# Varying a nanobody against a Bacillaceae HEAT repeat protein

The surface covered by this nanobody was a patch of helices and an adjoining loop on a HEAT repeat-containing protein from Bacillaceae. It mixed acidic side chains and lysines with nonpolar valine, isoleucine and phenylalanine. All structures here were computer models, and the effects on binding were predicted from them rather than measured.

Target sequence: MKYEEIENNNNDYFIEQINSKDKENVVKGLLGLALYGSGFEFIQDTLVKFSKNEDENIRGIAILGFGHIARLYGKIDKDVVIPIVQNGLKKTKAKLLKDNQPQP

Starting nanobody: QVQLVESGGALVQPGGSLRLSCAASGFIFSISSMRWYRQAPGKEREWVAYITSTDGPTSYEDSVKGRFTISRDDARNTVYLQMNSLKPEDTAVYYCAKLNDGPPPQPSFSWGQGTQVTVSS

Co-folded model of the target and the binder:
């Protein structure tokens, strides 16, 4: 993934990527927004929205994005974010147990 | 200046229902996430529910999941909390909250005055 040289004031570029039909562009846009975007509340809310996306890769990058913004901004709304992360871990464990059943 | 005005609190019996409203002004409501918190006597304020801007996802504290629903009406700059199957432990002052655009390290919130919900036989 290639990061833009644009300093943190061009959310519109990342939002355009996030609104793409191409899932890879959505992932790039979310990561770019988390690393280089502006506005803690907007970025956190965007990550919350995509943490519930049907695609597991998009959900995963949103959860990773929480880690990035917590480090970069020194804050996170833990009441909202922690349950999302914990629920994602439970879904992953349940899938791993199901997928470990013998194949025909 | 951010202003939040809660209303709709009342005395209700266990099992009852109540809808709280929060009228918001002084910020761009349609791009802001909104929250409900509550504070029972002698306890710390606790998070109850969250809604992202517009038609985004909602989130709830475990003890209210399935009973409470947060919603919003951007045309009226209002956030709601529908509370069903109320229990005595839901007795609290309910506050709507907006996350402020403040400097790090800690997020801060704007709060309303609160509205009292009492669940008692």

Numbering runs sequentially along each chain and follows no antibody scheme. At the start, the binder's S33 in CDR1 and Y50 in CDR2 hydrogen-bonded to the target helix carrying E41 and D45. Binder R35, Y37 and W47 met target D77, D79 and V80, while CDR3 reached target F40, E41 and the loop around K75.

Each mutant was built on the best binder so far, the working design, and compared with it. All replacements were in the binder.

## S33G+Y50T

Binder S33 hydrogen-bonded to target E41 and D45, and Y50 bonded to the same D45 while resting against target V48 and V80. My read on S33G+Y50T: probably a large loss in predicted affinity.

The mutant had no reliable modelled placement on the target. Losing the serine hydroxyl and the tyrosine's reach may have left D45 without partners, though the pair could not show which replacement mattered more.

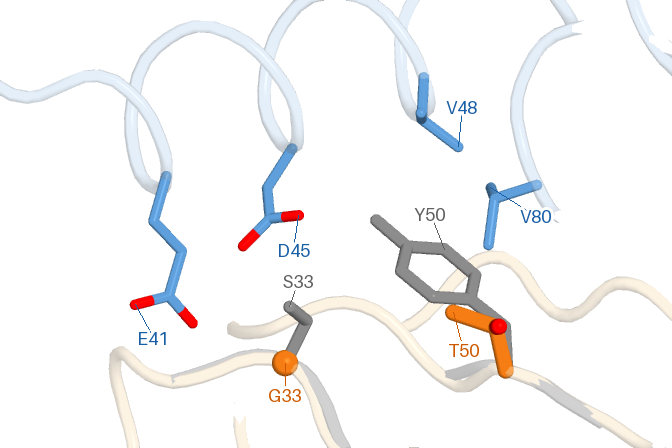
S33G+Y50T laid onto the earlier pose near target E41, D45, V48 and V80, with old side chains gray, new ones orange and target residues blue. Only one of the repeated predictions is pictured each time, with dashes for its possible hydrogen bonds; a bond that most other predictions lack is treated as absent in the text.

## T54I

T54, in the binder's CDR2, had no consistent contact with the target. Isoleucine here strengthened predicted binding, and T54I joined the working design.

I54 lay against target T46 and K49, although binder P57 lost its contact with target K52. The larger, nonpolar side chain probably reached the threonine's methyl group and the lysine's carbon stem. Even polar residues offer greasy surfaces like these.

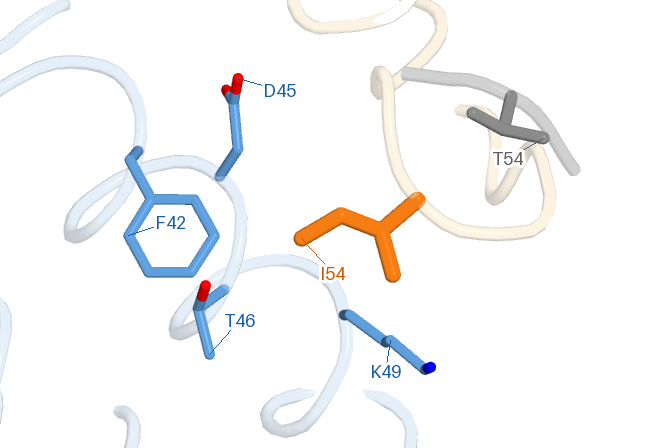
T54I with target F42, D45, T46 and K49, the old binder laid onto the new pose.

## D55G

Binder D55 leaned on target K49 and formed a salt bridge with it. When evaluated, the D55G mutant was predicted to bind far more weakly than the working design.

No trustworthy complex emerged. Glycine removed the negative charge that paired with the lysine, and it may also have loosened CDR2.

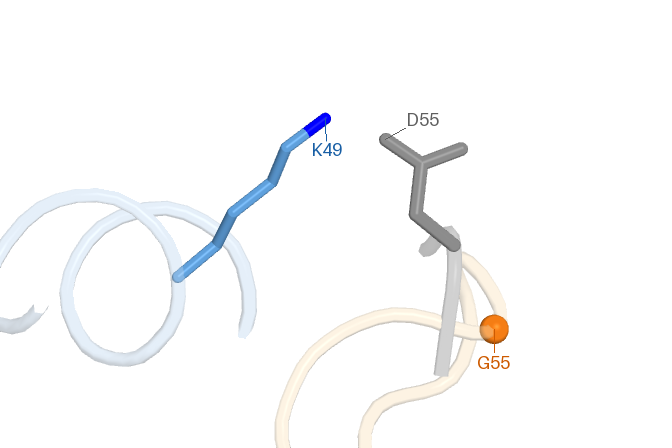
D55G laid onto the earlier pose beside target K49.

## S32H

S32 in the binder only grazed target E41. My read on S32H was a steep drop in expected affinity.

The binder's position became uncertain, which so light an original contact did not explain. One possibility is that the histidine ring crowded CDR1 and disturbed neighboring S33.

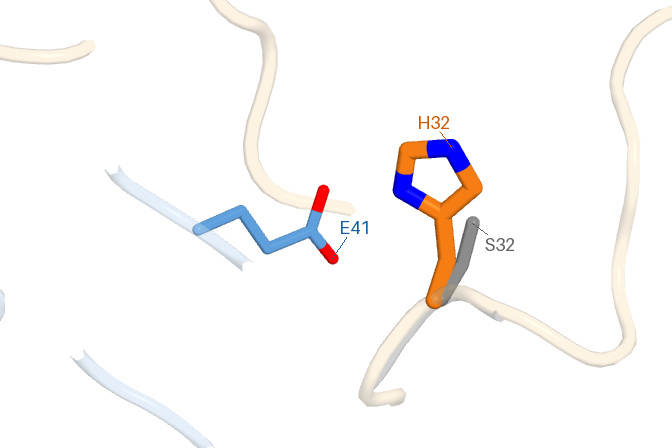
S32H laid onto the earlier pose beside target E41.

## P105E

P105, in the binder's CDR3, brushed target G74 and K75. Glutamate at this position greatly weakened modelled binding.

Despite the nearby lysine, the acidic mutant found no convincing binding arrangement. Proline restricts the backbone, so P105 may have mattered more for shaping the loop than for touching the target.

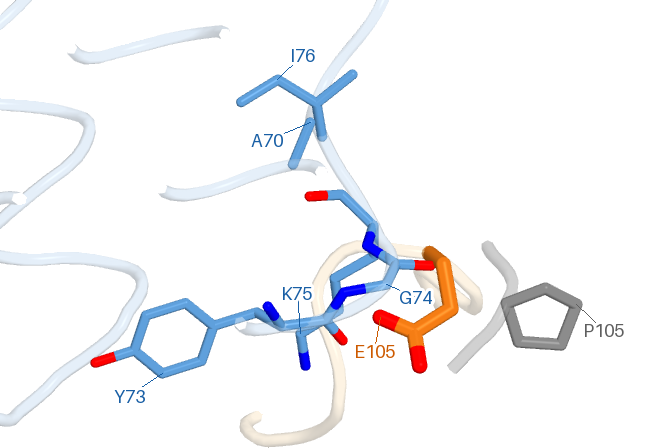
P105E laid onto the earlier pose with target A70, Y73, G74, K75 and I76.

## S33N

Binder S33 held target E41 through its backbone, and both E41 and D45 through its hydroxyl. With S33N, the binder was computed to bind much more weakly than the working design.

Its placement was too uncertain to read contacts from. Asparagine can also donate hydrogen bonds, but its larger side chain probably could not reproduce serine's close fit between the two acids.

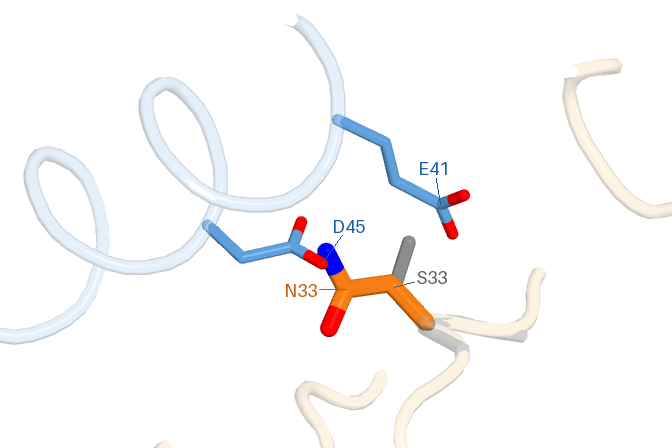
S33N laid onto the earlier pose with target E41 and D45.

## G102T

G102 in the binder's CDR3 made a backbone hydrogen bond to target K75. I read G102T as a large predicted loss in affinity.

There was no dependable bound structure. Threonine branches right next to the backbone, which may have been incompatible with the turn that CDR3 took here.

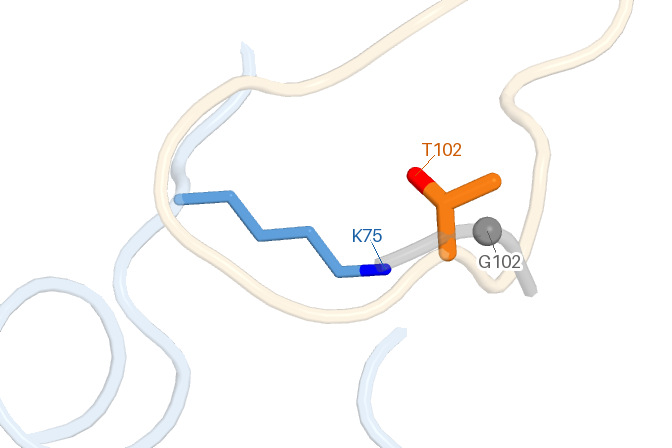
G102T beside target K75.

## P104S

Binder P104 sat against G74 in the target's loop. Replacing it with serine sharply weakened predicted binding.

The model could not settle on how this mutant docked. Serine likely gave up both the ring's nonpolar contact and its stiffening of CDR3. The working design still carried only T54I.

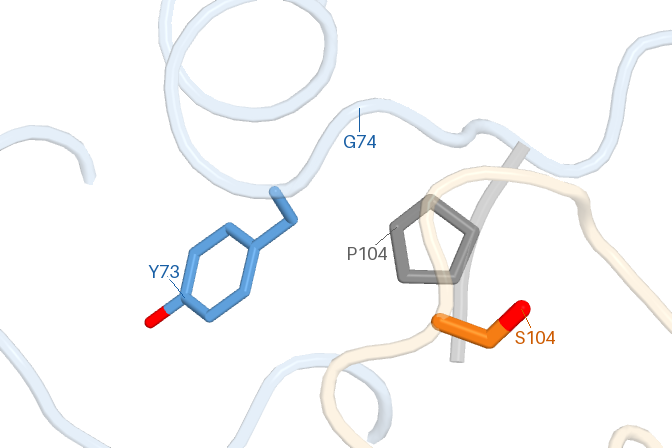
P104S with target Y73 and G74.

## P57T+P107L

Binder P57 in CDR2 touched target K49, and P107 in CDR3 rested on target I76 and D77. On evaluation, P57T+P107L was predicted to bind far more strongly than the working design, and both replacements were kept.

T57 reached target K52 as well as K49, and L107 added target F40 and K75 to the proline's contacts. Elsewhere, binder T52 met target D45 and binder I54 met target F42, while binder K98 lost its salt bridge to target E41. Leucine plausibly covered the nonpolar patch at F40 and I76 better, and threonine may have let CDR2 settle closer. Neither was tried alone, so the gain belonged to the pair.

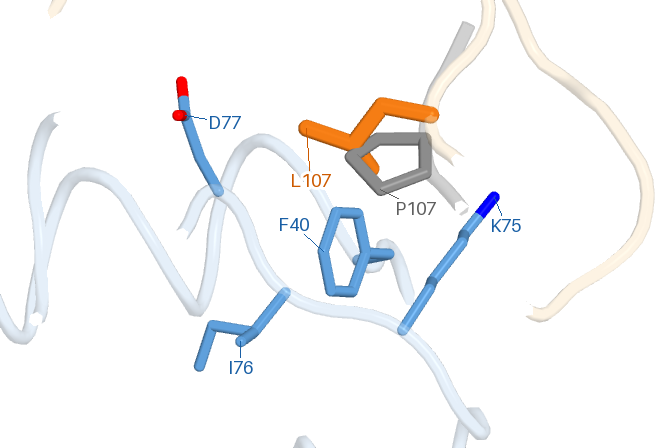
P107L with target F40, K75, I76 and D77.

## S33V+L107G

Binder S33 still bonded to target E41 and D45, while L107 spanned target F40, K75, I76 and D77. My read on S33V+L107G: probably a severe loss in computed affinity.

No clear binding mode remained. Valine has no hydroxyl to offer the acids, and glycine has no side chain to cover the nonpolar patch, so either or both could have been responsible.

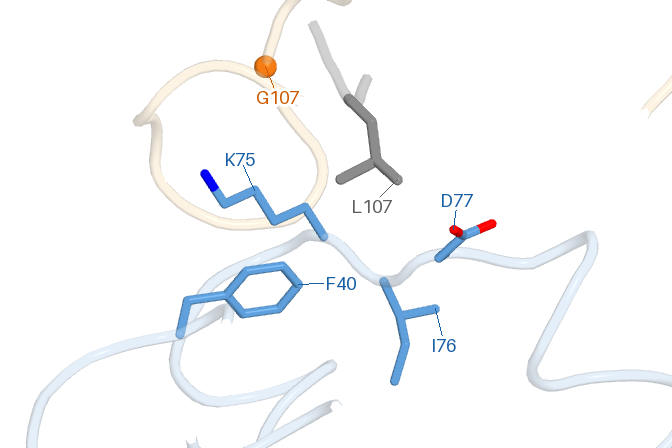
L107G laid onto the earlier pose with target F40, K75, I76 and D77.

## I54G

By this point, binder I54 nestled against target F42, D45 and T46. I54G weakened predicted binding, so the isoleucine stayed.

G54, like the original threonine, made no lasting contact. Together, the three residues suggested that this position needed enough nonpolar bulk to reach the helix.

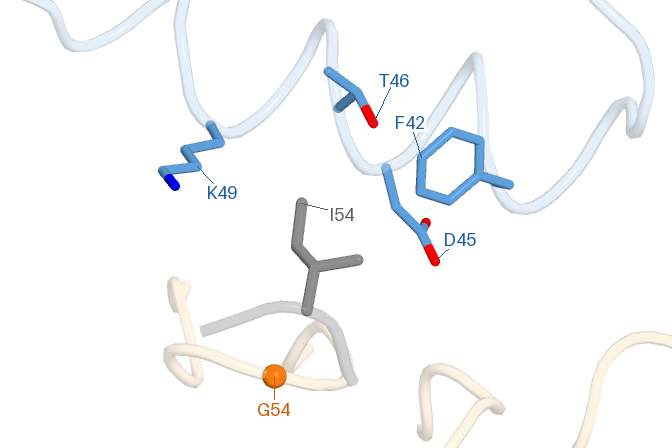
I54G with target F42, D45, T46 and K49.

## S33H

This mutant put histidine in place of the binder serine that bridged target E41 and D45. It was expected to bind far more weakly than the working design.

The modelled complex was unreliable. Like asparagine, histidine can form hydrogen bonds, so the likelier problem was fitting a larger group into a space suited to a hydroxyl.

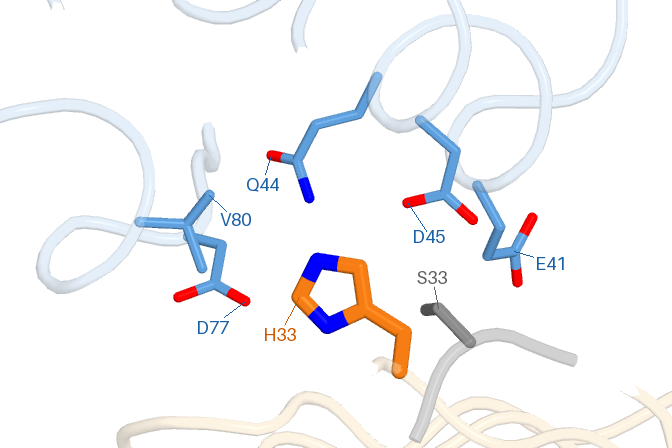
S33H with target E41, Q44, D45, D77 and V80.

## Y50F+T57Y

Binder Y50 hydrogen-bonded to target D45 and covered V48 and V80, while binder T57 lay along target K49 and K52. I read Y50F+T57Y as a large fall in predicted affinity.

The mutant could not be placed with any certainty. Phenylalanine kept the ring but lacked the hydroxyl that served D45, and tyrosine at 57 may have been too bulky. The two effects could not be separated.

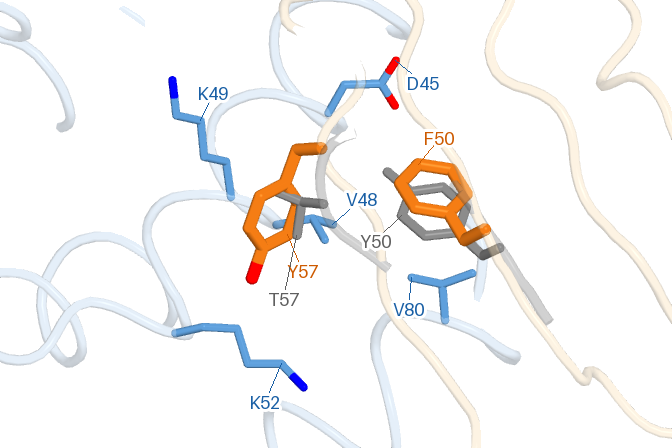
Y50F+T57Y with target D45, V48, K49, K52 and V80.

## P105T

Binder P105 still made only glancing contact with target G74 and K75. Threonine here weakened modelled binding and was not carried forward.

T105 skimmed target Y73, G74 and K75, but binder P104 came off G74, and binder D101 ended up near the like-charged target E41. These shifts fitted the idea, raised by P105E, that this proline held CDR3 in shape.

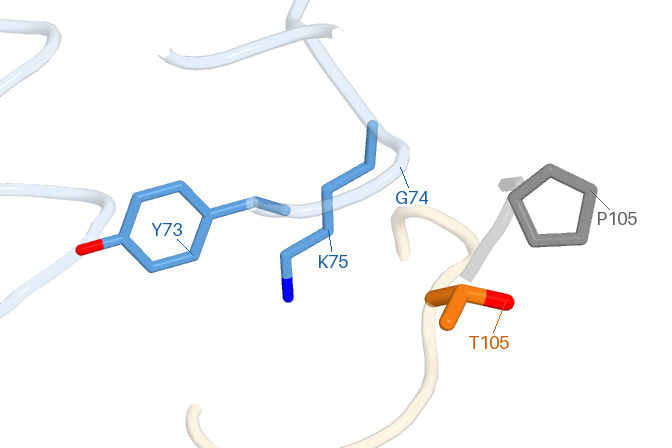
P105T with target Y73, G74 and K75, the old binder laid onto the new pose.

## G102D

Binder G102 met target K75 through a backbone hydrogen bond. Once evaluated, G102D was predicted to bind more strongly than the working design, and it took over that role.

D102 kept the backbone bond. Binder P104 moved from target G74 to Y73, P105 settled onto target G74, and Y37 pressed against target D79, while L107 lost touch with target D77. Aspartate tolerates glycine-like turns better than threonine does, which could explain their opposite outcomes. Its charge may also have suited the nearby K75, although no salt bridge appeared.

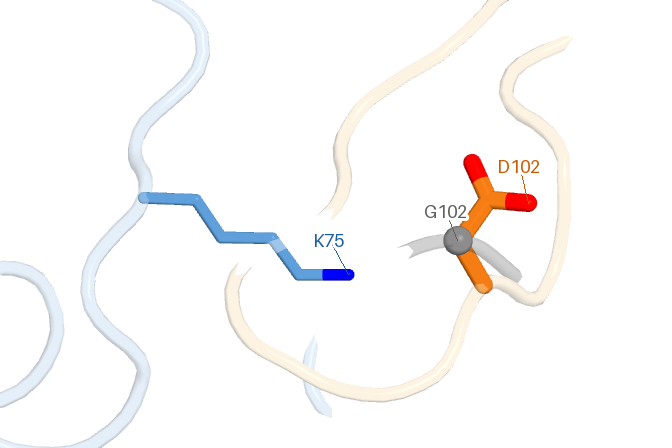
G102D beside target K75.

## F109M

F109, late in the binder's CDR3, made only faint contact with target D77. My read on F109M: probably a loss in predicted affinity, so phenylalanine stayed.

M109 touched D77 just as lightly, leaving the result unexplained by contacts. The aromatic ring may have supported the binder's own loop.

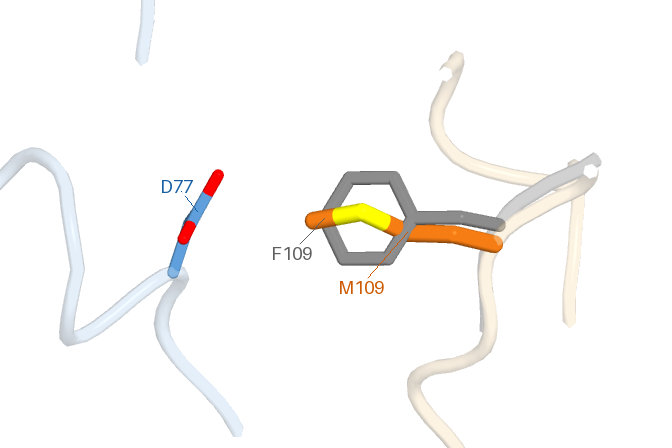
F109M beside target D77.

## The resulting design

The best design overall carried T54I+P57T+G102D+P107L. It was predicted to bind far more strongly than the start, with a confidently modelled interface.

Final sequence: QVQLVESGGALVQPGGSLRLSCAASGFIFSISSMRWYRQAPGKEREWVAYITSIDGTTSYEDSVKGRFTISRDDARNTVYLQMNSLKPEDTAVYYCAKLNDDPPPQLSFSWGQGTQVTVSS

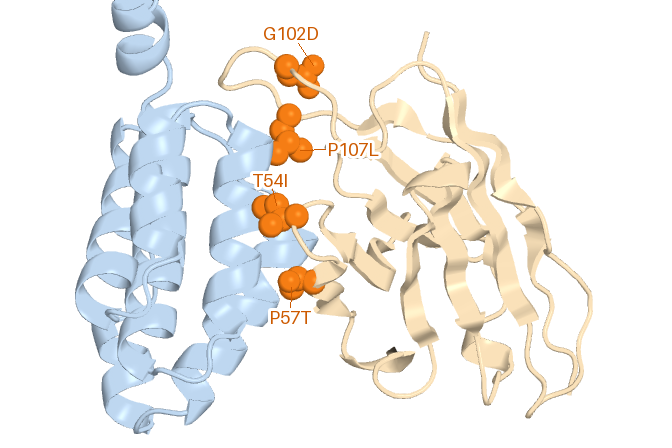
The whole final complex, with the target pale blue, the binder pale orange and the side chains that differ from the start as orange spheres.

## What this target wants from a binder

At the target's acidic E41 and D45, the predictions favored a small hydroxyl donor, serine, at binder position 33. Tyrosine at 50 offered both a bond to D45 and a ring for target V48 and V80, though it was only replaced in double mutants. Along the same helix, they favored a bulky nonpolar residue at binder 54 and an aspartate at 55 facing target K49.

Binder T57 and L107 were favored as a pair, the first beside target K49 and K52, the second over target F40 and I76. Against the target's Y73 to K75 stretch, CDR3 did best with aspartate at 102 and prolines at 104 and 105. Binder R35, Y37, W47, T52, L99 and Q106 also carried contacts but were never varied.

The predictions argued against larger side chains at binder 32 and 33, glycine at 54 or 55, and threonine at 102. They also warned against treating light contact as freedom to change a residue, since S32, P105 and F109 hardly met the target when replaced, yet each replacement lowered predicted affinity.